The target was a bacterial thioredoxin family protein, with this sequence: MLELGSVGCVPCDMMQPVIVRLAEQYRGQMEIYFVDVKEVPGVARQFGIHGIPTQVFLDRDGKEFHRHVGFYEYDAIVAMLKKAGI

The starting design was a 94-residue minibinder: QSERRLLRRVFRILRRENPGFRLVARLRPINADGRRRSHLYIFEDDRGNVYLFIFRRDDDTAVLRPGNNVVRLRPDESRDQIRRLIRLLRRRLQ

Computed backbone of the complex, before any changes:
Amino acid sequence: MLELGSVGCVPCDMMQPVIVRLAEQYRGQMEIYFVDVKEVPGVARQFGIHGIPTQVFLDRDGKEFHRHVGFYEYDAIVAMLKKAGI
Amino acid sequence: QSERRLLRRVFRILRRENPGFRLVARLRPINADGRRRSHLYIFEDDRGNVYLFIFRRDDDTAVLRPGNNVVRLRPDESRDQIRRLIRLLRRRLQ
């Protein structure tokens, strides 16, 4: 999972406890990275994102299988991952 | 380490064919345990294409994602096999 966001963005800050909880839940199953789009602007262009935060979910082969824009609730993420077979 | 060796080969190949190729970020996973030394490496070329290098410890493979294209790399792949795969990916980005 890639969390594409920026420090000081309110919904990005709201995502921090969500991604910490996901990190515990999915330890050894899914790696979670925070990417600051102000520090790495090419990532926003490459993924074609126009709003932050954006969550990009990659499978084992690095292929994108899901994305969400804005605040993403923990329970919604877990339900989505279960549907994806995770 | 297989990760460092594979990363070094990939970087050398891409930089030779794209002199503007550079590392722009080195990130650790938020859920890293004390034994994980893997990183997400983000590279950029002089055309603005972004490359994500993700090493998977489960099977000692790496994934290189240039744009929407993905190449799976194994530590035992030859230099020529890696070069060919990367050239095919670069053609698809153009």
């Amino acid at each position: 999972m890639l969390e594409l966001g920026s420090v000081g963005c309110v919904p990005c800050d709201m995502m921090q406890p969500v991604i910490v909880r996901l990190a515990e839940q999915y330890r050894g199953q899914m790696e979670i990275y925070f990417v600051d789009v102000k520090e790495v602007p090419g990532v926003a262009r490459q993924f074609g994102i126009h709003g932050i935060p954006t969550q990009v979910f990659l499978d084992r082969d690095g292929k994108e299988f899901h994305r969400h824009v804005g605040f993403y609730e923990y329970d919604a993420i877990v339900a989505m991952l279960k549907k994806a077979g995770i | 380490q297989s990760e460092r060796r594979l990363l070094r080969r990939v970087f050398r190949i891409l930089r030779r064919e794209n002199p503007g190729f550079r590392l722009v970020a080195r990130l650790r996973p938020i859920n890293a345990d004390g034994r994980r030394r893997s990183h997400l490496y983000i590279f950029e070329d002089d055309r603005g294409n972004v490359y994500l290098f993700i090493f998977r410890r489960d099977d000692d493979t790496a994934v290189l994602r240039p744009g929407n294209n993905v190449v799976r790399l194994r530590p035992d792949e030859s230099r020529d096999q890696i070069r060919r795969l990367i050239r095919l990916l670069r053609r698809r980005l153009q």

All structures and binding effects described here are model predictions, not experimental findings.

The binder presented its strands to the target. Its Ile30 paired backbone to backbone with target Ile32, while its Leu27, Leu40, Ile42 and Leu52 lay against target Tyr33, Val35, Val40, Val43 and Phe47. Farther along, binder Asp59 and Arg72 formed salt bridges with target Arg60 and Asp61.

## Variant 1

Tryptophan went in place of binder Leu52, which touched target Phe47, and tyrosine in place of Arg56, which lay against target Arg60. When this pair was modeled, the complex was destabilized. No reliable pose emerged, so contacts could not explain the loss.

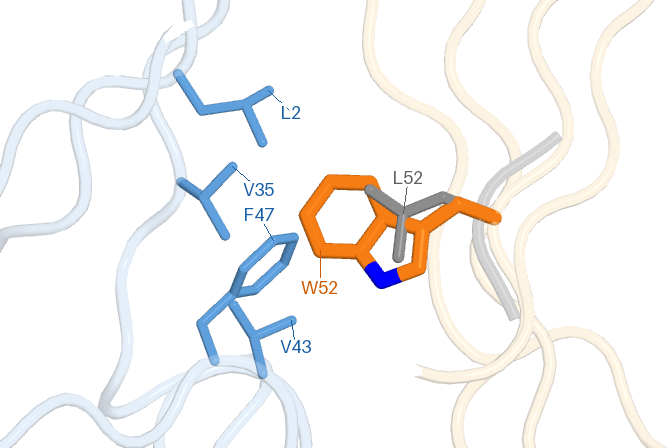
Tryptophan in place of Leu52 near target Leu2, Val35, Val43 and Phe47, with the old side chain gray, the new one orange and target residues blue. Here and below, any dashes link polar atoms that lie close in one sampled model; the discussion ignores those that don't recur across predictions.

## Variant 2

Consider aspartate in place of binder Asn31, which touched target Ala23, and arginine in place of Val63, which touched target Asp61. Predicted binding hardly changed. Asp31 formed a salt bridge with target Arg27, but Arg63 only grazed Asp61, and binder Arg65 left target Phe47 for Asp61. Gains and losses may have canceled.

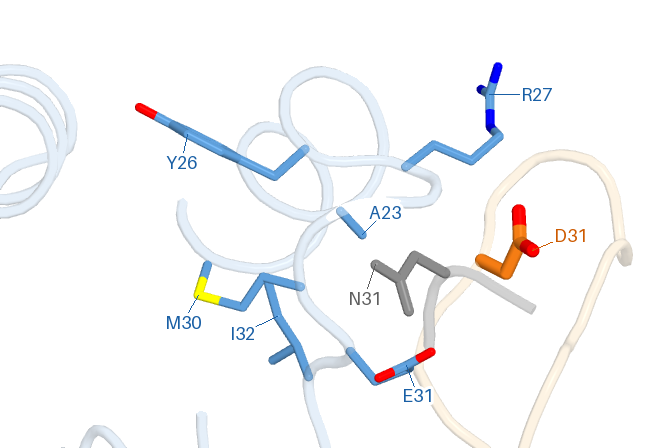
Aspartate in place of Asn31, with target Ala23, Arg27 and their neighbors.

## Variant 3

Isoleucine replaced binder His39, which brushed target Tyr33, and serine replaced Val70, which rested on target Gly62 and Lys63. Predicted engagement of the target intensified, and this became the best design so far. Ile39 made a backbone hydrogen bond to Tyr33, binder Ser38 also bonded to that residue, and Ser70 bonded to the backbone of target Asp61. Isoleucine may have steadied the strand while serine suited a polar loop, though neither was tested alone.

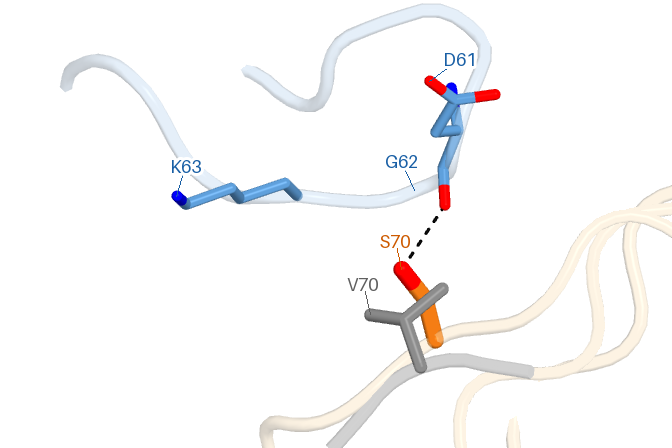
Serine in place of Val70, with target Asp61, Gly62 and Lys63.

## Variant 4

Histidines went in place of binder Glu44, lightly touching target Gly42 and Arg45, and Asn68, lightly touching target Gln46. The modeled complex was destabilized. His44 met target Val40 and Pro41, His68 added little, and binder Gly48 lost its hydrogen bond to Arg45. Removing an acid near that arginine may have been costly.

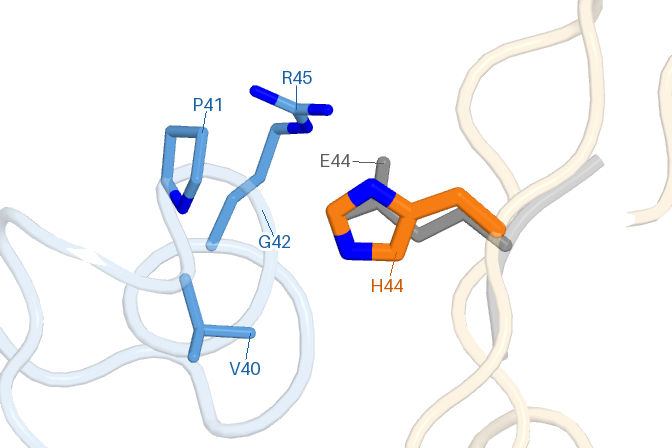
Histidine in place of Glu44, with target Val40, Pro41, Gly42 and Arg45.

## Variant 5

Take valine in place of binder Ile42, which touched target Val40 and Val43, and leucine in place of Val50, which touched target Gly42 and Gln46. The pair hurt predicted binding. Leu50 reached Val43, but Val42 kept only a faint contact with Val40, suggesting that the shorter side chain left this patch underfilled.

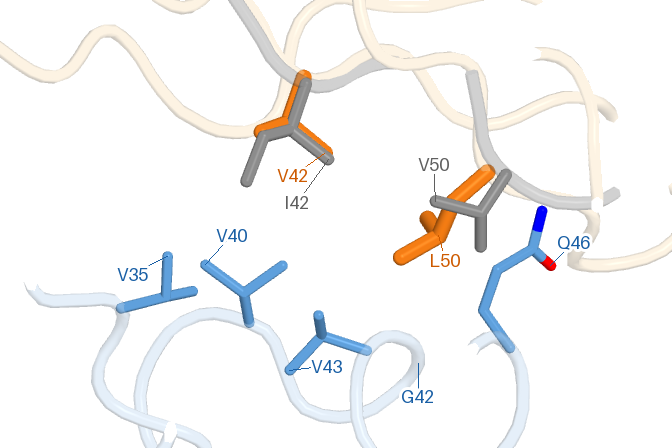
Leucine in place of Val50 and valine in place of Ile42, with target Val35, Val40, Gly42, Val43 and Gln46.

## Variant 6

Isoleucine replaced binder Val24, which skimmed target Val40, and tyrosine replaced Arg37, which lay near target Arg27 and against Gly28. Predicted engagement waned. Ile24 settled against Val40, but Tyr37 only brushed target Glu31. Binder Ser38 and Ile39 lost their hydrogen bonds to target Tyr33, perhaps outweighing any relief of charge repulsion.

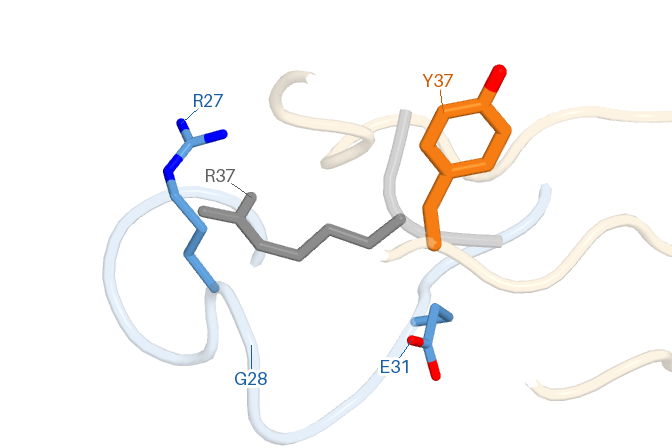
Tyrosine in place of Arg37, with target Arg27, Gly28 and Glu31.

## Variant 7

Glycine went in place of binder Asp33, salt-bridged to target Arg27, and valine in place of Ile39, hydrogen-bonded to target Tyr33. The modeled complex was essentially unaffected. Gly33 made no lasting contact, so the bridge seemed dispensable. Val39, beta-branched like isoleucine and similarly suited to strands, kept the backbone bond.

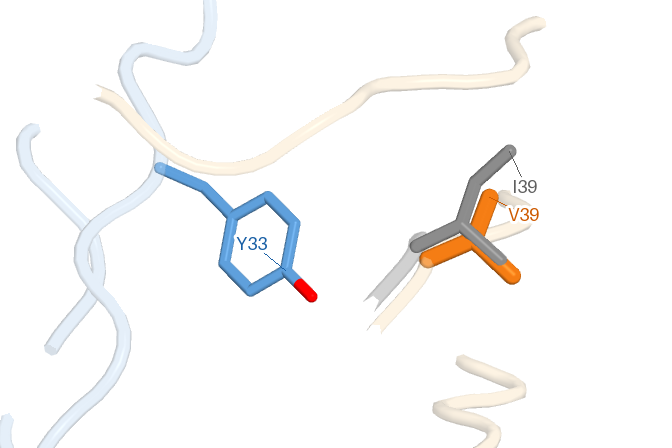
Valine in place of Ile39, with target Tyr33.

## Variant 8

Consider glutamate in place of binder Ala25, which grazed target Val40, and asparagine in place of Asp33, the partner of target Arg27. Predicted binding stayed about the same. Glu25 leaned on Val40 and Asn33 gave up the salt bridge, again suggesting that this charge pair contributed little.

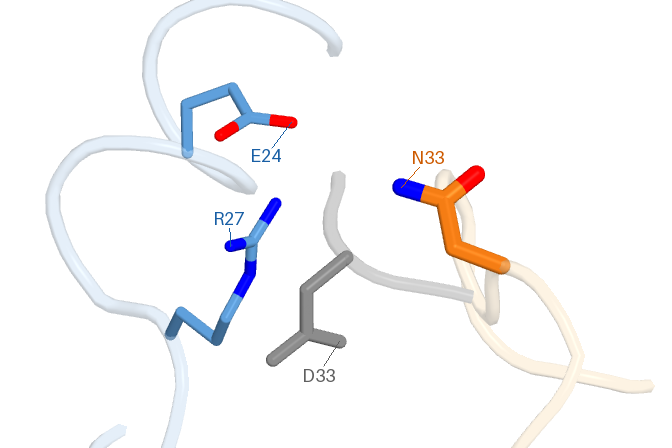
Asparagine in place of Asp33, with target Glu24 and Arg27 and the old binder overlaid on the new pose.

## Variant 9

Leucine replaced binder Ile39, bonded to target Tyr33, and phenylalanine replaced Ile42, which touched target Val40 and Val43. Predicted engagement weakened. Phe42 additionally reached target Val35, but Leu39 and binder Ser38 both lost their bonds to Tyr33. Either the loss of beta-branching or the bulky ring could have displaced the strand.

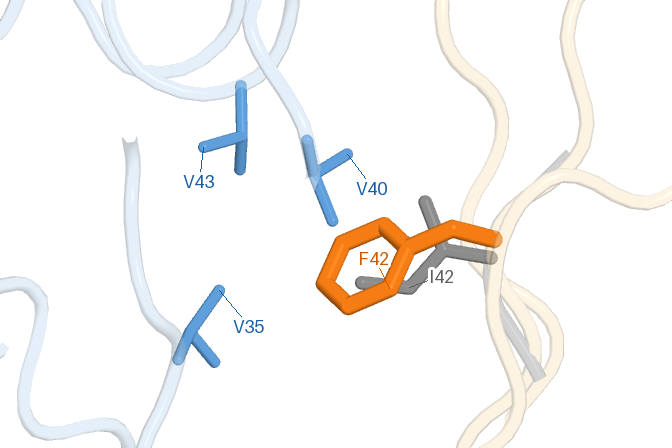
Phenylalanine in place of Ile42, with target Val35, Val40 and Val43.

## Variant 10

Lysine went in place of binder Leu40, which lay against target Tyr33, and alanine in place of Gly48, whose backbone bonded to target Arg45. The modeled complex was greatly destabilized. Lys40 bridged to target Glu31 and bonded to Tyr33, yet binder Ser38 and Ile39 lost their bonds to that tyrosine, and Ala48 lost the bond to Arg45. A charge may have fitted poorly in these largely nonpolar surroundings.

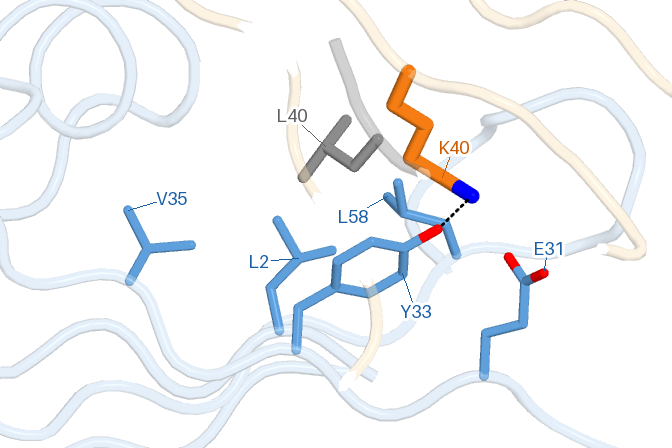
Lysine in place of Leu40, with target Leu2, Glu31, Tyr33, Val35 and Leu58.

## Variant 11

Take glutamine in place of binder Arg28, which brushed target Tyr33, and lysine in place of Ile30, which touched target Ile19 and Ala23 and paired with Ile32. Predicted binding was little changed. Gln28 stayed peripheral, while Lys30 kept the Ile19 contact and the backbone pairing, which probably mattered more than side-chain identity.

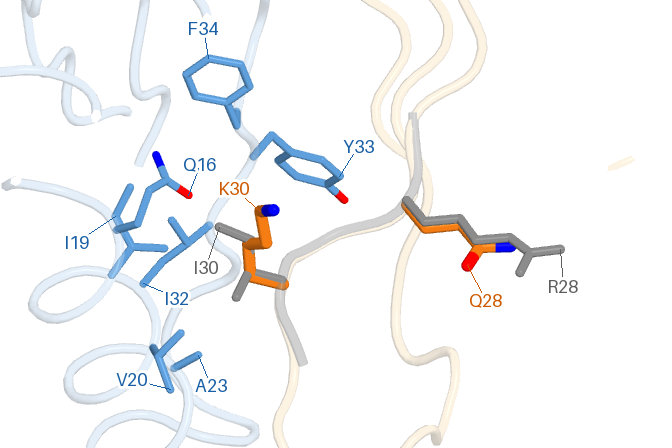
Lysine in place of Ile30 and glutamine in place of Arg28, with target Ile19, Ala23, Ile32, Tyr33 and their neighbors.

## Variant 12

Isoleucine replaced binder Ala25, near target Val40, and tryptophan replaced Leu52, against target Phe47. Predicted engagement fell sharply. Ile25 made only glancing contacts. Trp52 spread across target Leu2, Val35, Val43 and Phe47, but binder Leu27 lost Val35. Both variants carrying Trp52 fared poorly, suggesting crowding, although each had a second substitution.

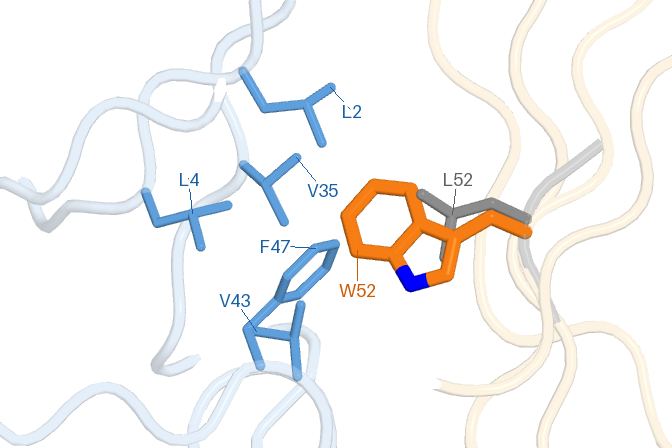
Tryptophan in place of Leu52, with target Leu2, Leu4, Val35, Val43 and Phe47.

## Variant 13

Lysine went in place of binder Gly48, bonded to target Arg45, and proline in place of Val63, against target Asp61. The modeled complex was destabilized. Lys48 kept the backbone bond, Pro63 only skimmed Asp61, and binder Ser38 lost its bond to target Tyr33. Proline may have distorted its strand, or position 48 may have needed glycine's flexibility.

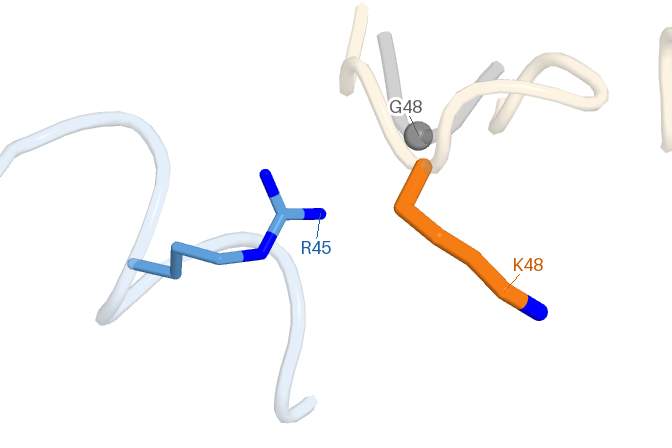
Lysine in place of Gly48, with target Arg45.

## Variant 14

Consider leucine in place of binder Ala32, which touched target Glu24, and valine in place of Leu40, which touched target Tyr33. The pair badly hurt predicted binding. Leu32 found no stable partner. Val40 of the binder still met Tyr33, but neighboring Ile39 lost its backbone bond, as it had with Lys40. Leucine at position 40 may have held this strand in position.

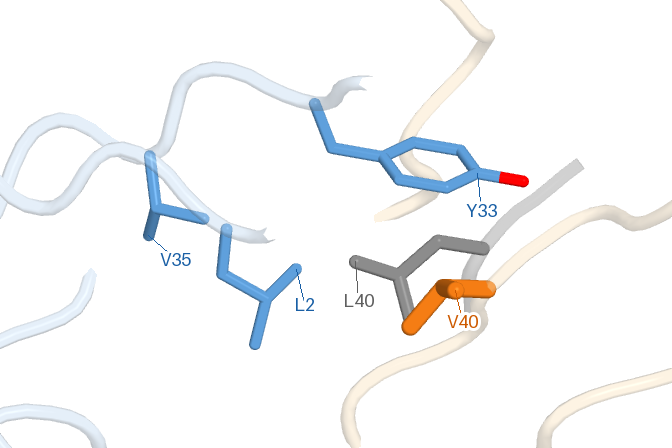
Valine in place of Leu40, with target Leu2, Tyr33 and Val35.

## Variant 15

Valine replaced binder Pro66 and glutamate replaced Asn69, neither of which had a consistent target contact. Predicted engagement intensified greatly, making this the best design so far. Val66 just grazed target Gln46, Glu69 made no lasting contact, and binder Glu44 regained a salt bridge to target Arg45 seen in the starting design. These contacts hardly explained so large a gain. Removing proline may have regularized the strand, or glutamate may have tempered the binder's positive charge.

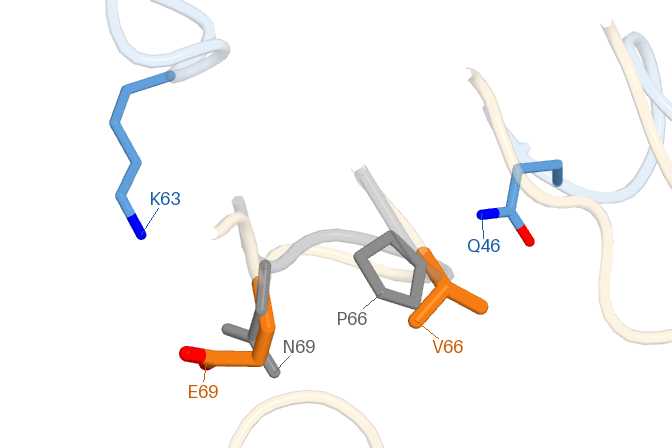
Valine in place of Pro66 and glutamate in place of Asn69, with target Gln46 and Lys63.

## Variant 16

Leucine went in place of binder Ile42, against target Val40, and aspartate in place of Val50, which touched target Gly42 and bonded to Gln46. The modeled complex was destabilized, and the pose shifted. Leu42 moved to target Val43, Gln46 and Phe47. Asp50 bridged to target Arg45 but lost the Gln46 backbone bond, and binder Ser38 lost its bond to target Tyr33. The new charge pair apparently did not compensate for the rearrangement.

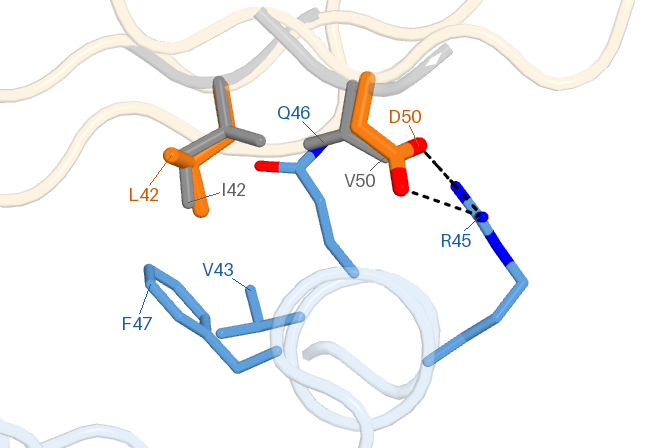
Aspartate in place of Val50 and leucine in place of Ile42, with target Val43, Arg45, Gln46 and Phe47 and the old binder overlaid on the new pose.

## The resulting design

Variant 15 was the best overall, carrying Ile39, Val66, Glu69 and Ser70. It was predicted to bind far better than the start, with a confidently modeled interface.

Its sequence was: QSERRLLRRVFRILRRENPGFRLVARLRPINADGRRRSILYIFEDDRGNVYLFIFRRDDDTAVLRVGNESVRLRPDESRDQIRRLIRLLRRRLQ

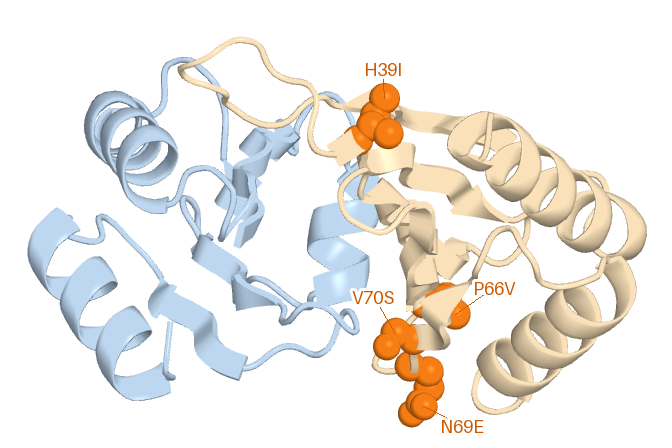
The whole final complex, with the target pale blue, the binder pale orange and side chains that differ from the start as orange spheres.

## What the predictions favored

The predictions favored backbone pairing from binder position 30 to target Ile32, and hydrogen bonds from Ser38 and a beta-branched residue at 39 to target Tyr33. Over the target's nonpolar patch from Tyr33 to Phe47, they favored medium aliphatic side chains: binder Leu27, Leu40, Ile42, Val50 and Leu52. Binder Gly48 and Glu44 suited target Arg45, Ser70 suited the loop at target Asp61, and Val66 with Glu69 helped as a pair.

The models disfavored variants with large aromatics at binder positions 42 or 52, charges at 40 or 50, shorter side chains at 40 or 42, or replacements for Gly48. Since substitutions came in pairs, these individual preferences remained inferences. Extra contacts and salt bridges did not reliably improve predicted binding, and every variant that lost a hydrogen bond to target Tyr33 fared worse.